# Mutations in a minibinder against a Comamonas odontotermitis decarboxylase

The target was 2-oxo-4-hydroxy-4-carboxy-5-ureidoimidazoline decarboxylase from Comamonas odontotermitis.

Target sequence: MTTTSTHPTPSLDELNTMAHGDFVAALGEVFEYAPWVAESAARQRPFAGIDALHAAMLAAVHASPREQAVRFLCGHPELSASAVRSGTLTSDSQQEQQSAGLGDLEKEQGERLATLNQTYRTRHGFPFIACVRHYTRMGLFAELASRTERDTEQEFAEALRQIGFISRLRLAQRVRMGSLQAA

Starting binder sequence: MSLEEKVMEILSYFIDNGEYKKAYKFYVTFDNFVEEYGDYYSEDEAYEKFKEEYLDEFEEYLR

Here is the predicted structure of the unmutated complex.
């Protein structure tokens, strides 16, 4: 018997004081398939604000060995019309790609996106990562084409920068900002 | 054809031919132009103005 529960979104104060396992359960999915990021941040509590919490999570990624960072990037799903339609993405990735309209791409455009992703992955050794909230659909195609031809070390840094944008948005969804209501 | 469909067709042409730098330059040029002129024109009017001012870069495709 499993209970699917929707816990109230914790405040920062609650995150700072809850058990380690509860913290990781609350935030472990912020970085795709990388609960070790939340585990690292939990050991650095307490945090003065959501930005400090996010910075500690990013610091864990940046401090990791190159191979671990690459494996983390490789676990991140690519932009995919077929994956959006089939529902094979994590909940966060599904919502993000649906909001960008990627499930509505015509078949030919979905195939073009898949080919571009393959070219990028072959060139750099990790998937194309972008915070889709920052781009139009047209812009995502152009961005992917451009970044395929960039230097791989520059692209590694850019992929992590995009992870920063993605994770900040995901974190904001998981931390209750109750102080706004006290005003 | 919607503006997005027109732009995607040109982008797709460059992408399919491996002209990734042209694809990116086309989109950025278009996006900057629309951002600068979008308050003064509809999207269709901005697109037609863009073609008029940048025809030589896209001549073979805009025929």
């Amino acid at each position: 018997m499993t209970t699917t529960s929707t816990h109230p979104t914790p405040s920062l104060d609650e995150l700072n004081t809850m058990a380690h396992g509860d913290f990781v359960a609350a935030l472990g999915e912020v970085f795709e398939y990388a609960p070790w990021v939340a585990e690292s941040a939990a050991r650095q509590r307490p945090f003065a604000g959501i930005d400090a919490l996010h910075a500690a999570m990013l610091a864990a990624v940046h401090a990791s060995p190159r191979e671990q960072a690459v494996r983390f990037l490789c676990g991140h799903p690519e932009l995919s019309a077929s994956a959006v339609r089939s529902g094979t993405l994590t909940s966060d990735s599904q919502q993000e790609q649906q909001s960008a309209g990627l499930g509505d791409l015509e078949k030919e455009q979905g195939e073009r996106l898949a080919t571009l992703n393959q070219t990028y992955r072959t060139r750099h050794g990790f998937p194309f990562i972008a915070c889709v909230r920052h781009y139009t659909r047209m812009g995502l195609f152009a961005e992917l084409a451009s970044r395929t031809e960039r230097d791989t070390e520059q692209e590694f840094a850019e992929a992590l920068r995009q992870i920063g944008f993605i994770s900040r948005l995901r974190l904001a969804q998981r931390v209750r900002m109750g102080s706004l209501q006290a005003a | 054809m919607s503006l997005e469909e027109k732009v995607m067709e040109i982008l797709s042409y460059f992408i399919d031919n491996g002209e990734y730098k042209k694809a990116y330059k086309f989109y950025v040029t278009f996006d900057n132009f629309v951002e600068e002129y979008g308050d003064y024109y509809s999207e269709d009017e901005a697109y037609e103005k863009f073609k008029e001012e940048y025809l030589d870069e896209f001549e073979e495709y805009l025929r």

All structures and binding outcomes described here were predicted by computation, and none was measured in an experiment.

## The binding faces of helices 1 and 2

The first mutant changed the binder from D to E at position 16, Y to I at position 20 and Y to H at position 27. Predicted affinity decreased sharply, and no reliable complex was obtained. In the starting design, D16 formed a salt bridge with target R112, Y20 lay against target L116, A145, T148 and E149, and Y27 hydrogen-bonded to target T136 while covering M138, G139 and A142. Smaller replacements for both tyrosines may have left these surfaces poorly covered.

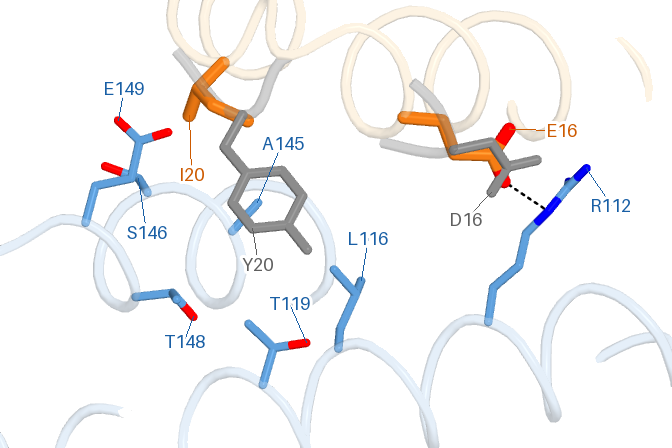
Y to I at position 20 and D to E at position 16 near target R112, L116, A145 and E149, with old side chains gray, new ones orange and target residues blue. Each close-up shows one of several predicted models, with close polar atoms joined by dashes; the text follows the consensus of the predictions, so the two can differ.

Mutating M to Q at position 8 and F to Y at position 30 also brought a large decrease in predicted affinity. Binder M8 had rested on target Q109, M138 and F141, and F30 on M138. The mutant's placement was uncertain, but a polar amide at position 8 was plausibly a poor match for the target's methionine and phenylalanine.

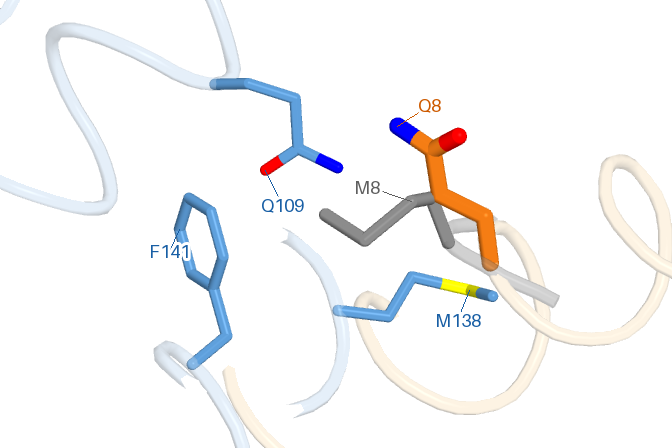
M to Q at position 8, with target Q109, M138 and F141.

With E to D at position 5, D to N at position 16 and Y to F at position 20, predicted affinity decreased steeply. Binder E5 had no stable contact to lose, whereas N16 lacked the charge that paired with target R112, and F20 lacked the tyrosine hydroxyl. Without a dependable model of the complex, the cause remained open.

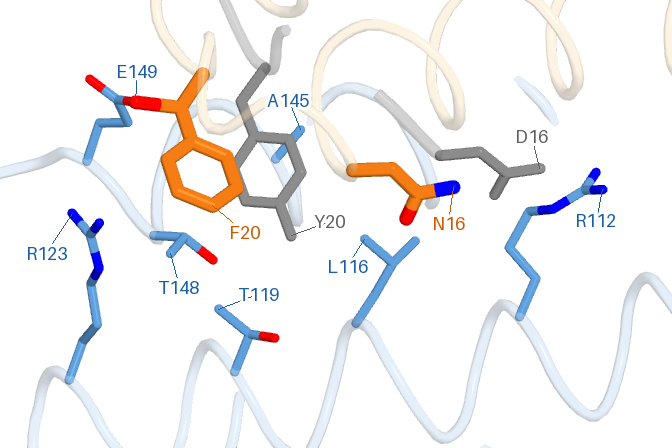
Y to F at position 20 and D to N at position 16, with target R112, L116, T148 and E149.

The next mutant combined M to W at position 8, S to N at position 12 and Y to K at position 40, and its predicted affinity increased. Binder W8 kept the methionine's contacts and also reached target R137, suggesting that the broad indole covered this patch more fully. N12 preserved the hydrogen bond to target Q109 and still lay against R112, though it lost the serine's hydrogen bond to that arginine. Position 40 made no lasting contact in either form. Elsewhere, binder E4 loosened from target M138, and binder D16 no longer sat near the like charge of target E108. The gain could not be assigned to one mutation, and all three passed into the current lead.

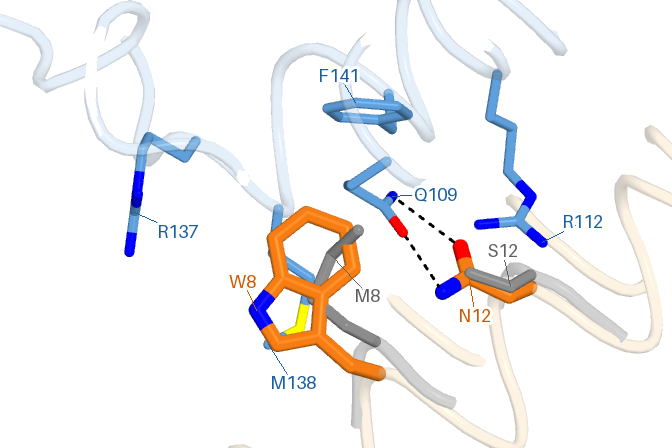
M to W at position 8 and S to N at position 12, with target Q109, R112, R137, M138 and F141.

## Position 16 and the surrounding interface

For E to L at position 4, D to Y at position 16 and Y to R at position 24, predicted affinity decreased greatly relative to the current lead. Binder E4 had only brushed target M138, but D16 had supplied the salt bridge and Y24 had lain over target A142 and S146. No convincing bound arrangement emerged, and losing the charge pair was one possible reason.

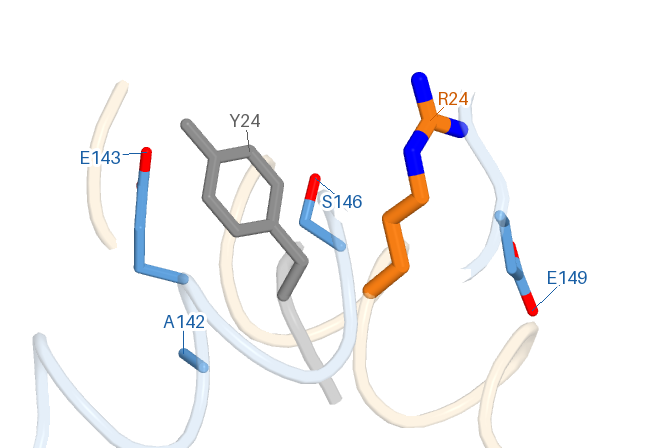
Y to R at position 24, with target A142, E143, S146 and E149.

Pairing V to Q at position 7 with D to Y at position 16 produced another large decrease in predicted affinity. Binder Q7 still met target M138, now with a polar side chain, while Y16 only grazed target R112. Binder F30 lost its contact with M138, and a new contact between binder K21 and target E149 evidently did not compensate.

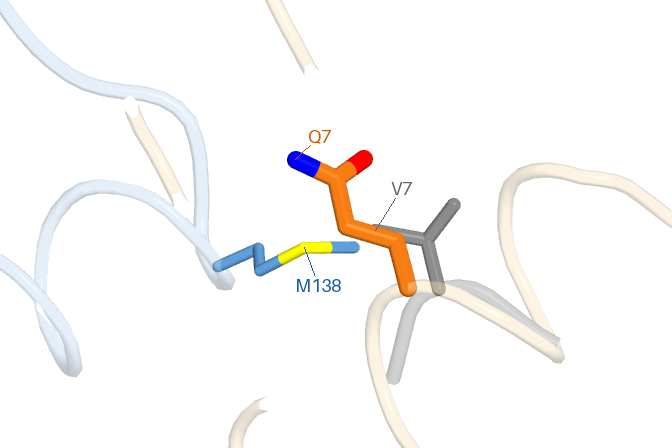
V to Q at position 7, beside target M138.

## The surface around target M138

A mutant carrying E to D at position 4, L to I at position 11 and Y to M at position 27 showed a steep decrease in predicted affinity and could not be placed reliably. In the current lead, binder E4 and L11 touched the target only lightly. The likelier cost was therefore at position 27, where methionine offered neither a flat ring nor a hydroxyl for target T136.

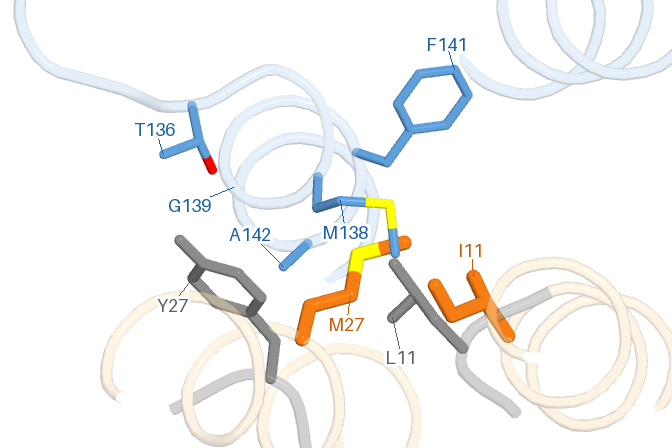
Y to M at position 27 and L to I at position 11, with target T136, M138, G139, F141 and A142.

After E to P at position 4 and Y to W at position 27, predicted affinity decreased. Binder W27 still covered target M138, G139 and A142, but the hydrogen bond to T136 disappeared, as did the contact of binder F30 with M138. An aromatic ring alone may not have been enough. P4 skimmed M138 as the glutamate had, though it could also have disturbed helix 1.

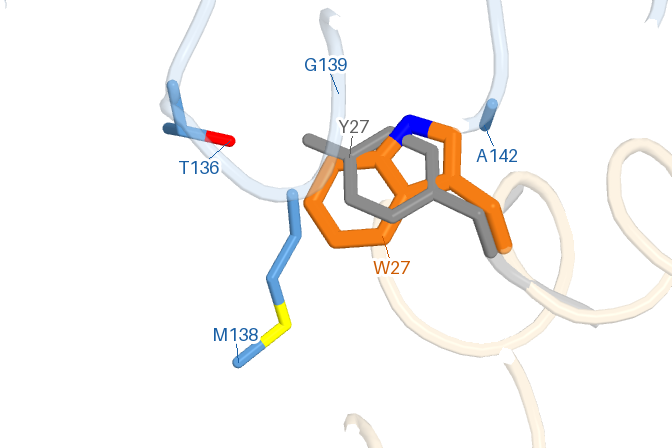
Y to W at position 27, with target T136, M138, G139 and A142.

Mutating W to F at position 8, L to V at position 11 and F to V at position 30 decreased predicted affinity by a wide margin. All three original residues had bordered target M138, and each replacement was smaller. Hydrophobic character without the same reach may have been insufficient, although the complex was too uncertain to show this.

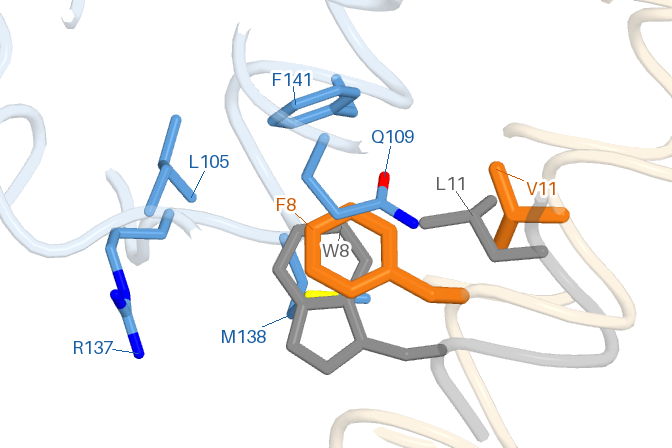
W to F at position 8 and L to V at position 11, with target Q109, R137, M138 and F141.

With L to A at position 11 and Y to V at position 27, the decrease in predicted affinity was again large, and no trustworthy complex formed. Alanine probably fell short of target M138 and F141, which the leucine had just reached. Valine could not reproduce the tyrosine's hydrogen bond to target T136.

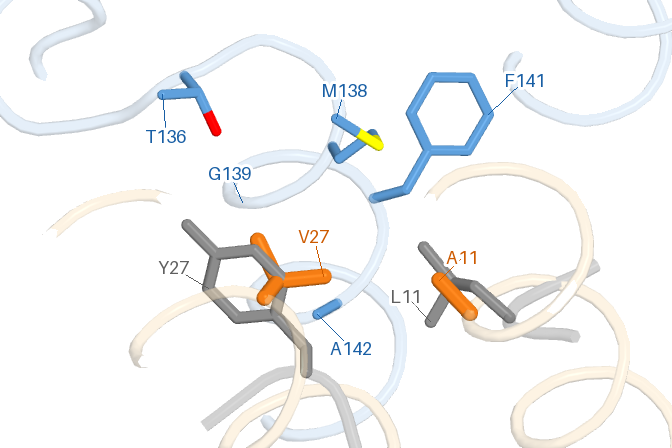
Y to V at position 27 and L to A at position 11, with target T136, M138, F141 and A142.

## Contacts with target R112 and the A142 to E149 stretch

The combination of N to P at position 12, Y to L at position 20 and Y to H at position 24 sharply decreased predicted affinity, leaving the binding mode unresolved. Proline removed the side chain that hydrogen-bonded to target Q109 and risked kinking binder helix 1. Both tyrosines lying along this target stretch also gave way to smaller residues.

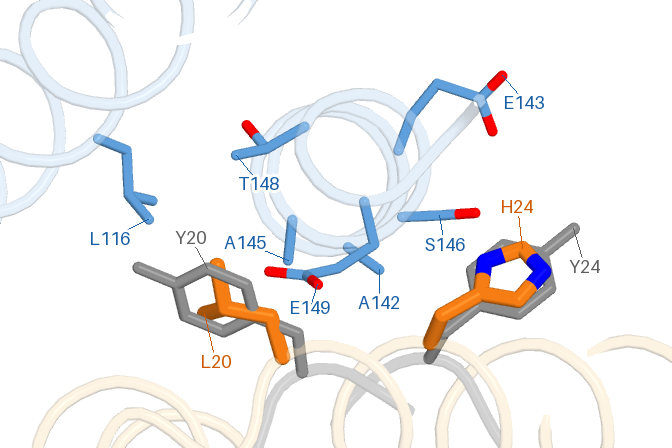
Y to L at position 20 and Y to H at position 24, with target L116, A142, A145, S146 and E149.

Changing D to K at position 16 and Y to N at position 24 led to a large decrease in predicted affinity. Binder K16 made only glancing contact with target R112, and its positive charge ruled out the salt bridge. The short N24 kept target S146 but no longer reached A142. Either loss could have contributed.

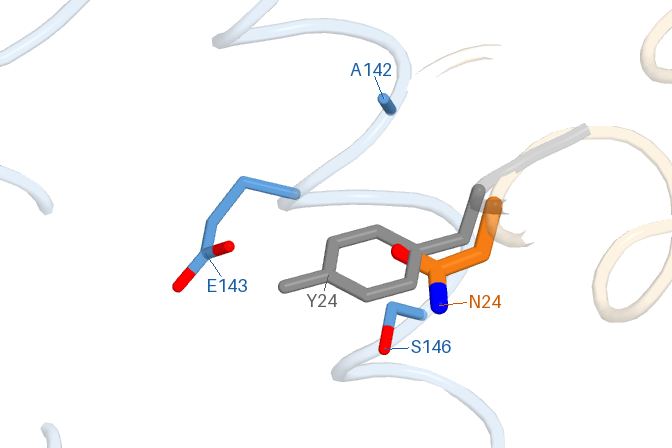
Y to N at position 24, with target A142, E143 and S146.

## The ring positions 8, 27 and 30 and their neighbours

When L to Q at position 11 accompanied Y to L at position 27, predicted affinity decreased heavily and no credible complex was found. Glutamine brought a polar group toward target M138 and F141. Leucine, like the earlier aliphatic replacements for binder Y27, had no means of hydrogen bonding to target T136.

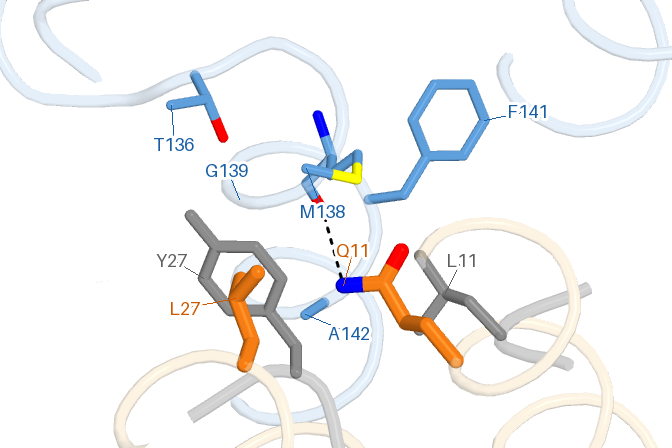
Y to L at position 27 and L to Q at position 11, with target T136, M138, G139, F141 and A142.

The mutant with V to A at position 7, W to Y at position 8 and Y to H at position 24 showed a large decrease in predicted affinity. Binder A7 and H24 retained their target partners. Y8 still lay against target Q109 and M138 and gained a hydrogen bond to the M138 backbone, but gave up R137 and F141. Binder I15 also lost F141, so coverage of this ring may have mattered more than the added bond.

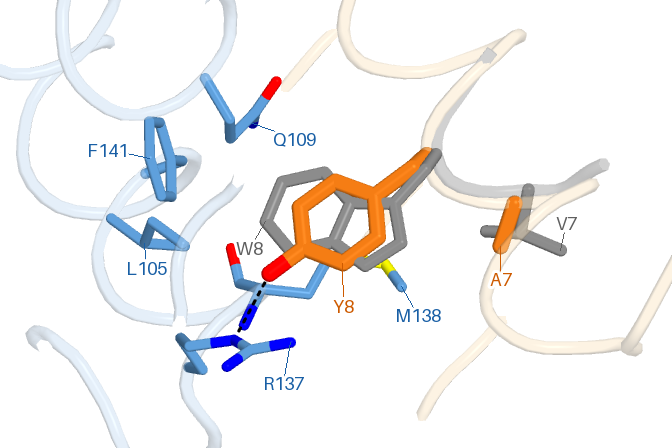
W to Y at position 8 and V to A at position 7, with target Q109, R137, M138 and F141.

Combining W to Y at position 8 with I to W at position 15 likewise decreased predicted affinity greatly. Binder I15 had fitted against target R112, L116 and F141, where an indole may have been too bulky. The mutant could not be docked with confidence, and the second mutation, at position 8, prevented a firm attribution.

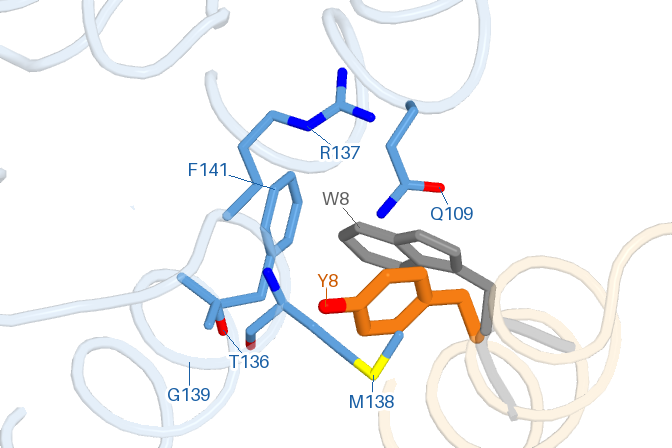
W to Y at position 8, overlaid on the earlier design's pose, with target Q109, R137, M138 and F141.

With F to Y at position 30 and A to L at position 46, predicted affinity increased. Binder Y30 rested on target M138 just as the phenylalanine had, and position 46 in helix 3 had no persistent target contact before or after, so the contacts did not explain the gain. The result did suggest that Q8, rather than Y30, had been the main liability in the second mutant. Both mutations were carried into the current lead.

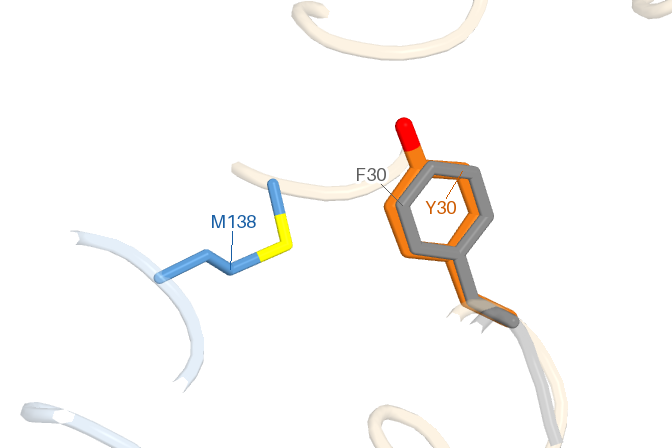
F to Y at position 30, beside target M138.

## Helix 2 and positions beside the interface

Mutating K to Y at position 21, Y to R at position 24 and Y to I at position 27 decreased predicted affinity. Binder Y21 lost the lysine's faint contact with target E149. R24 kept target A142 and S146 and formed a salt bridge with E143, but approached the positive R150. I27 stayed on target M138 and A142 while losing G139 and the hydrogen bond to T136. Binder D31 bonded to T136 instead, and binder Y20 slipped off target L116. The new polar contacts apparently did not offset these losses.

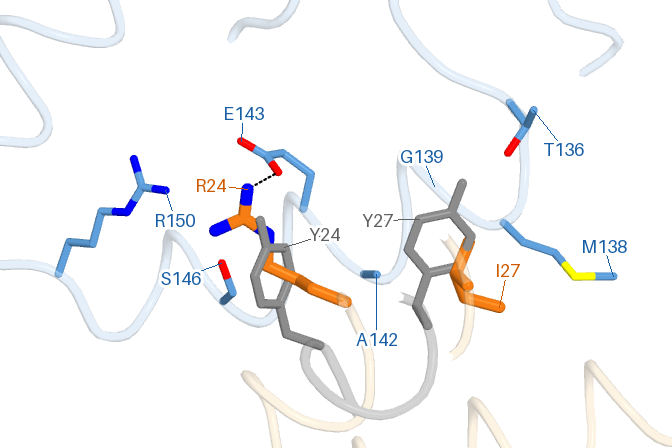
Y to I at position 27 and Y to R at position 24, with target T136, M138, A142, E143, S146 and R150.

After I to V at position 10 and F to L at position 26, predicted affinity was essentially unchanged. Neither binder position engaged the target consistently in either form, which probably explained the tolerance, although binder D16 again came near the like charge of target E108. These mutations were not retained.

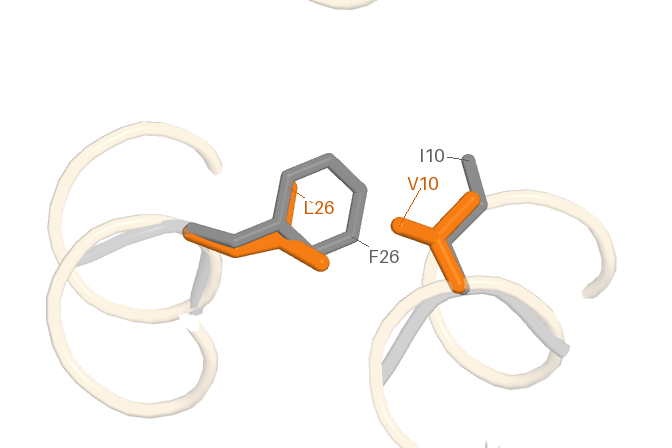
I to V at position 10 and F to L at position 26, with no target residue close enough to be drawn.

## The interface as a whole

The best design carried W8, N12, Y30, K40 and L46. Its predicted affinity was higher than that of the starting binder, and its interface was modelled with confidence.

Final binder sequence: MSLEEKVWEILNYFIDNGEYKKAYKFYVTYDNFVEEYGDKYSEDELYEKFKEEYLDEFEEYLR

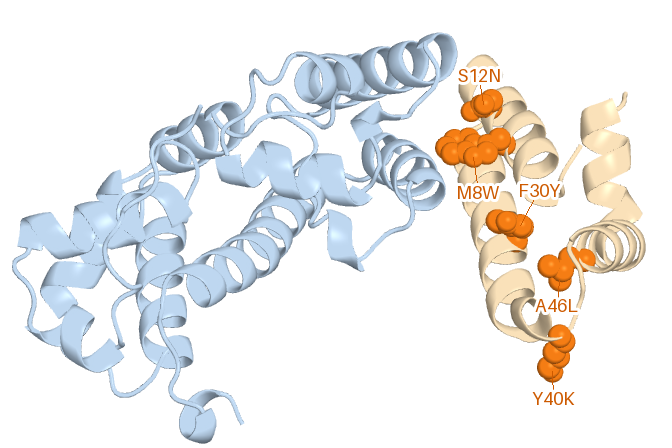
The final complex, with the target pale blue, the binder pale orange and side chains that differ from the start as orange spheres.

The predictions favored hydrophobic and aromatic side chains around target M138, supplied by binder V7, W8, L11, Y27 and Y30, with W8 and I15 also covering target F141. They favored a small hydrogen-bonding residue at position 12 for target Q109, aspartate at position 16 for target R112, and the tyrosine hydroxyl at position 27 for target T136. Broad tyrosine rings at positions 20 and 24 suited the target surface from A142 to E149.

The modelled results argued against glutamine at positions 7, 8 and 11, smaller rings in place of W8, added bulk at position 15, proline in helix 1, and replacement of D16, Y20, Y24 or Y27. Because every mutant carried several mutations, these preferences were inferred from combinations, and none was established by a single change.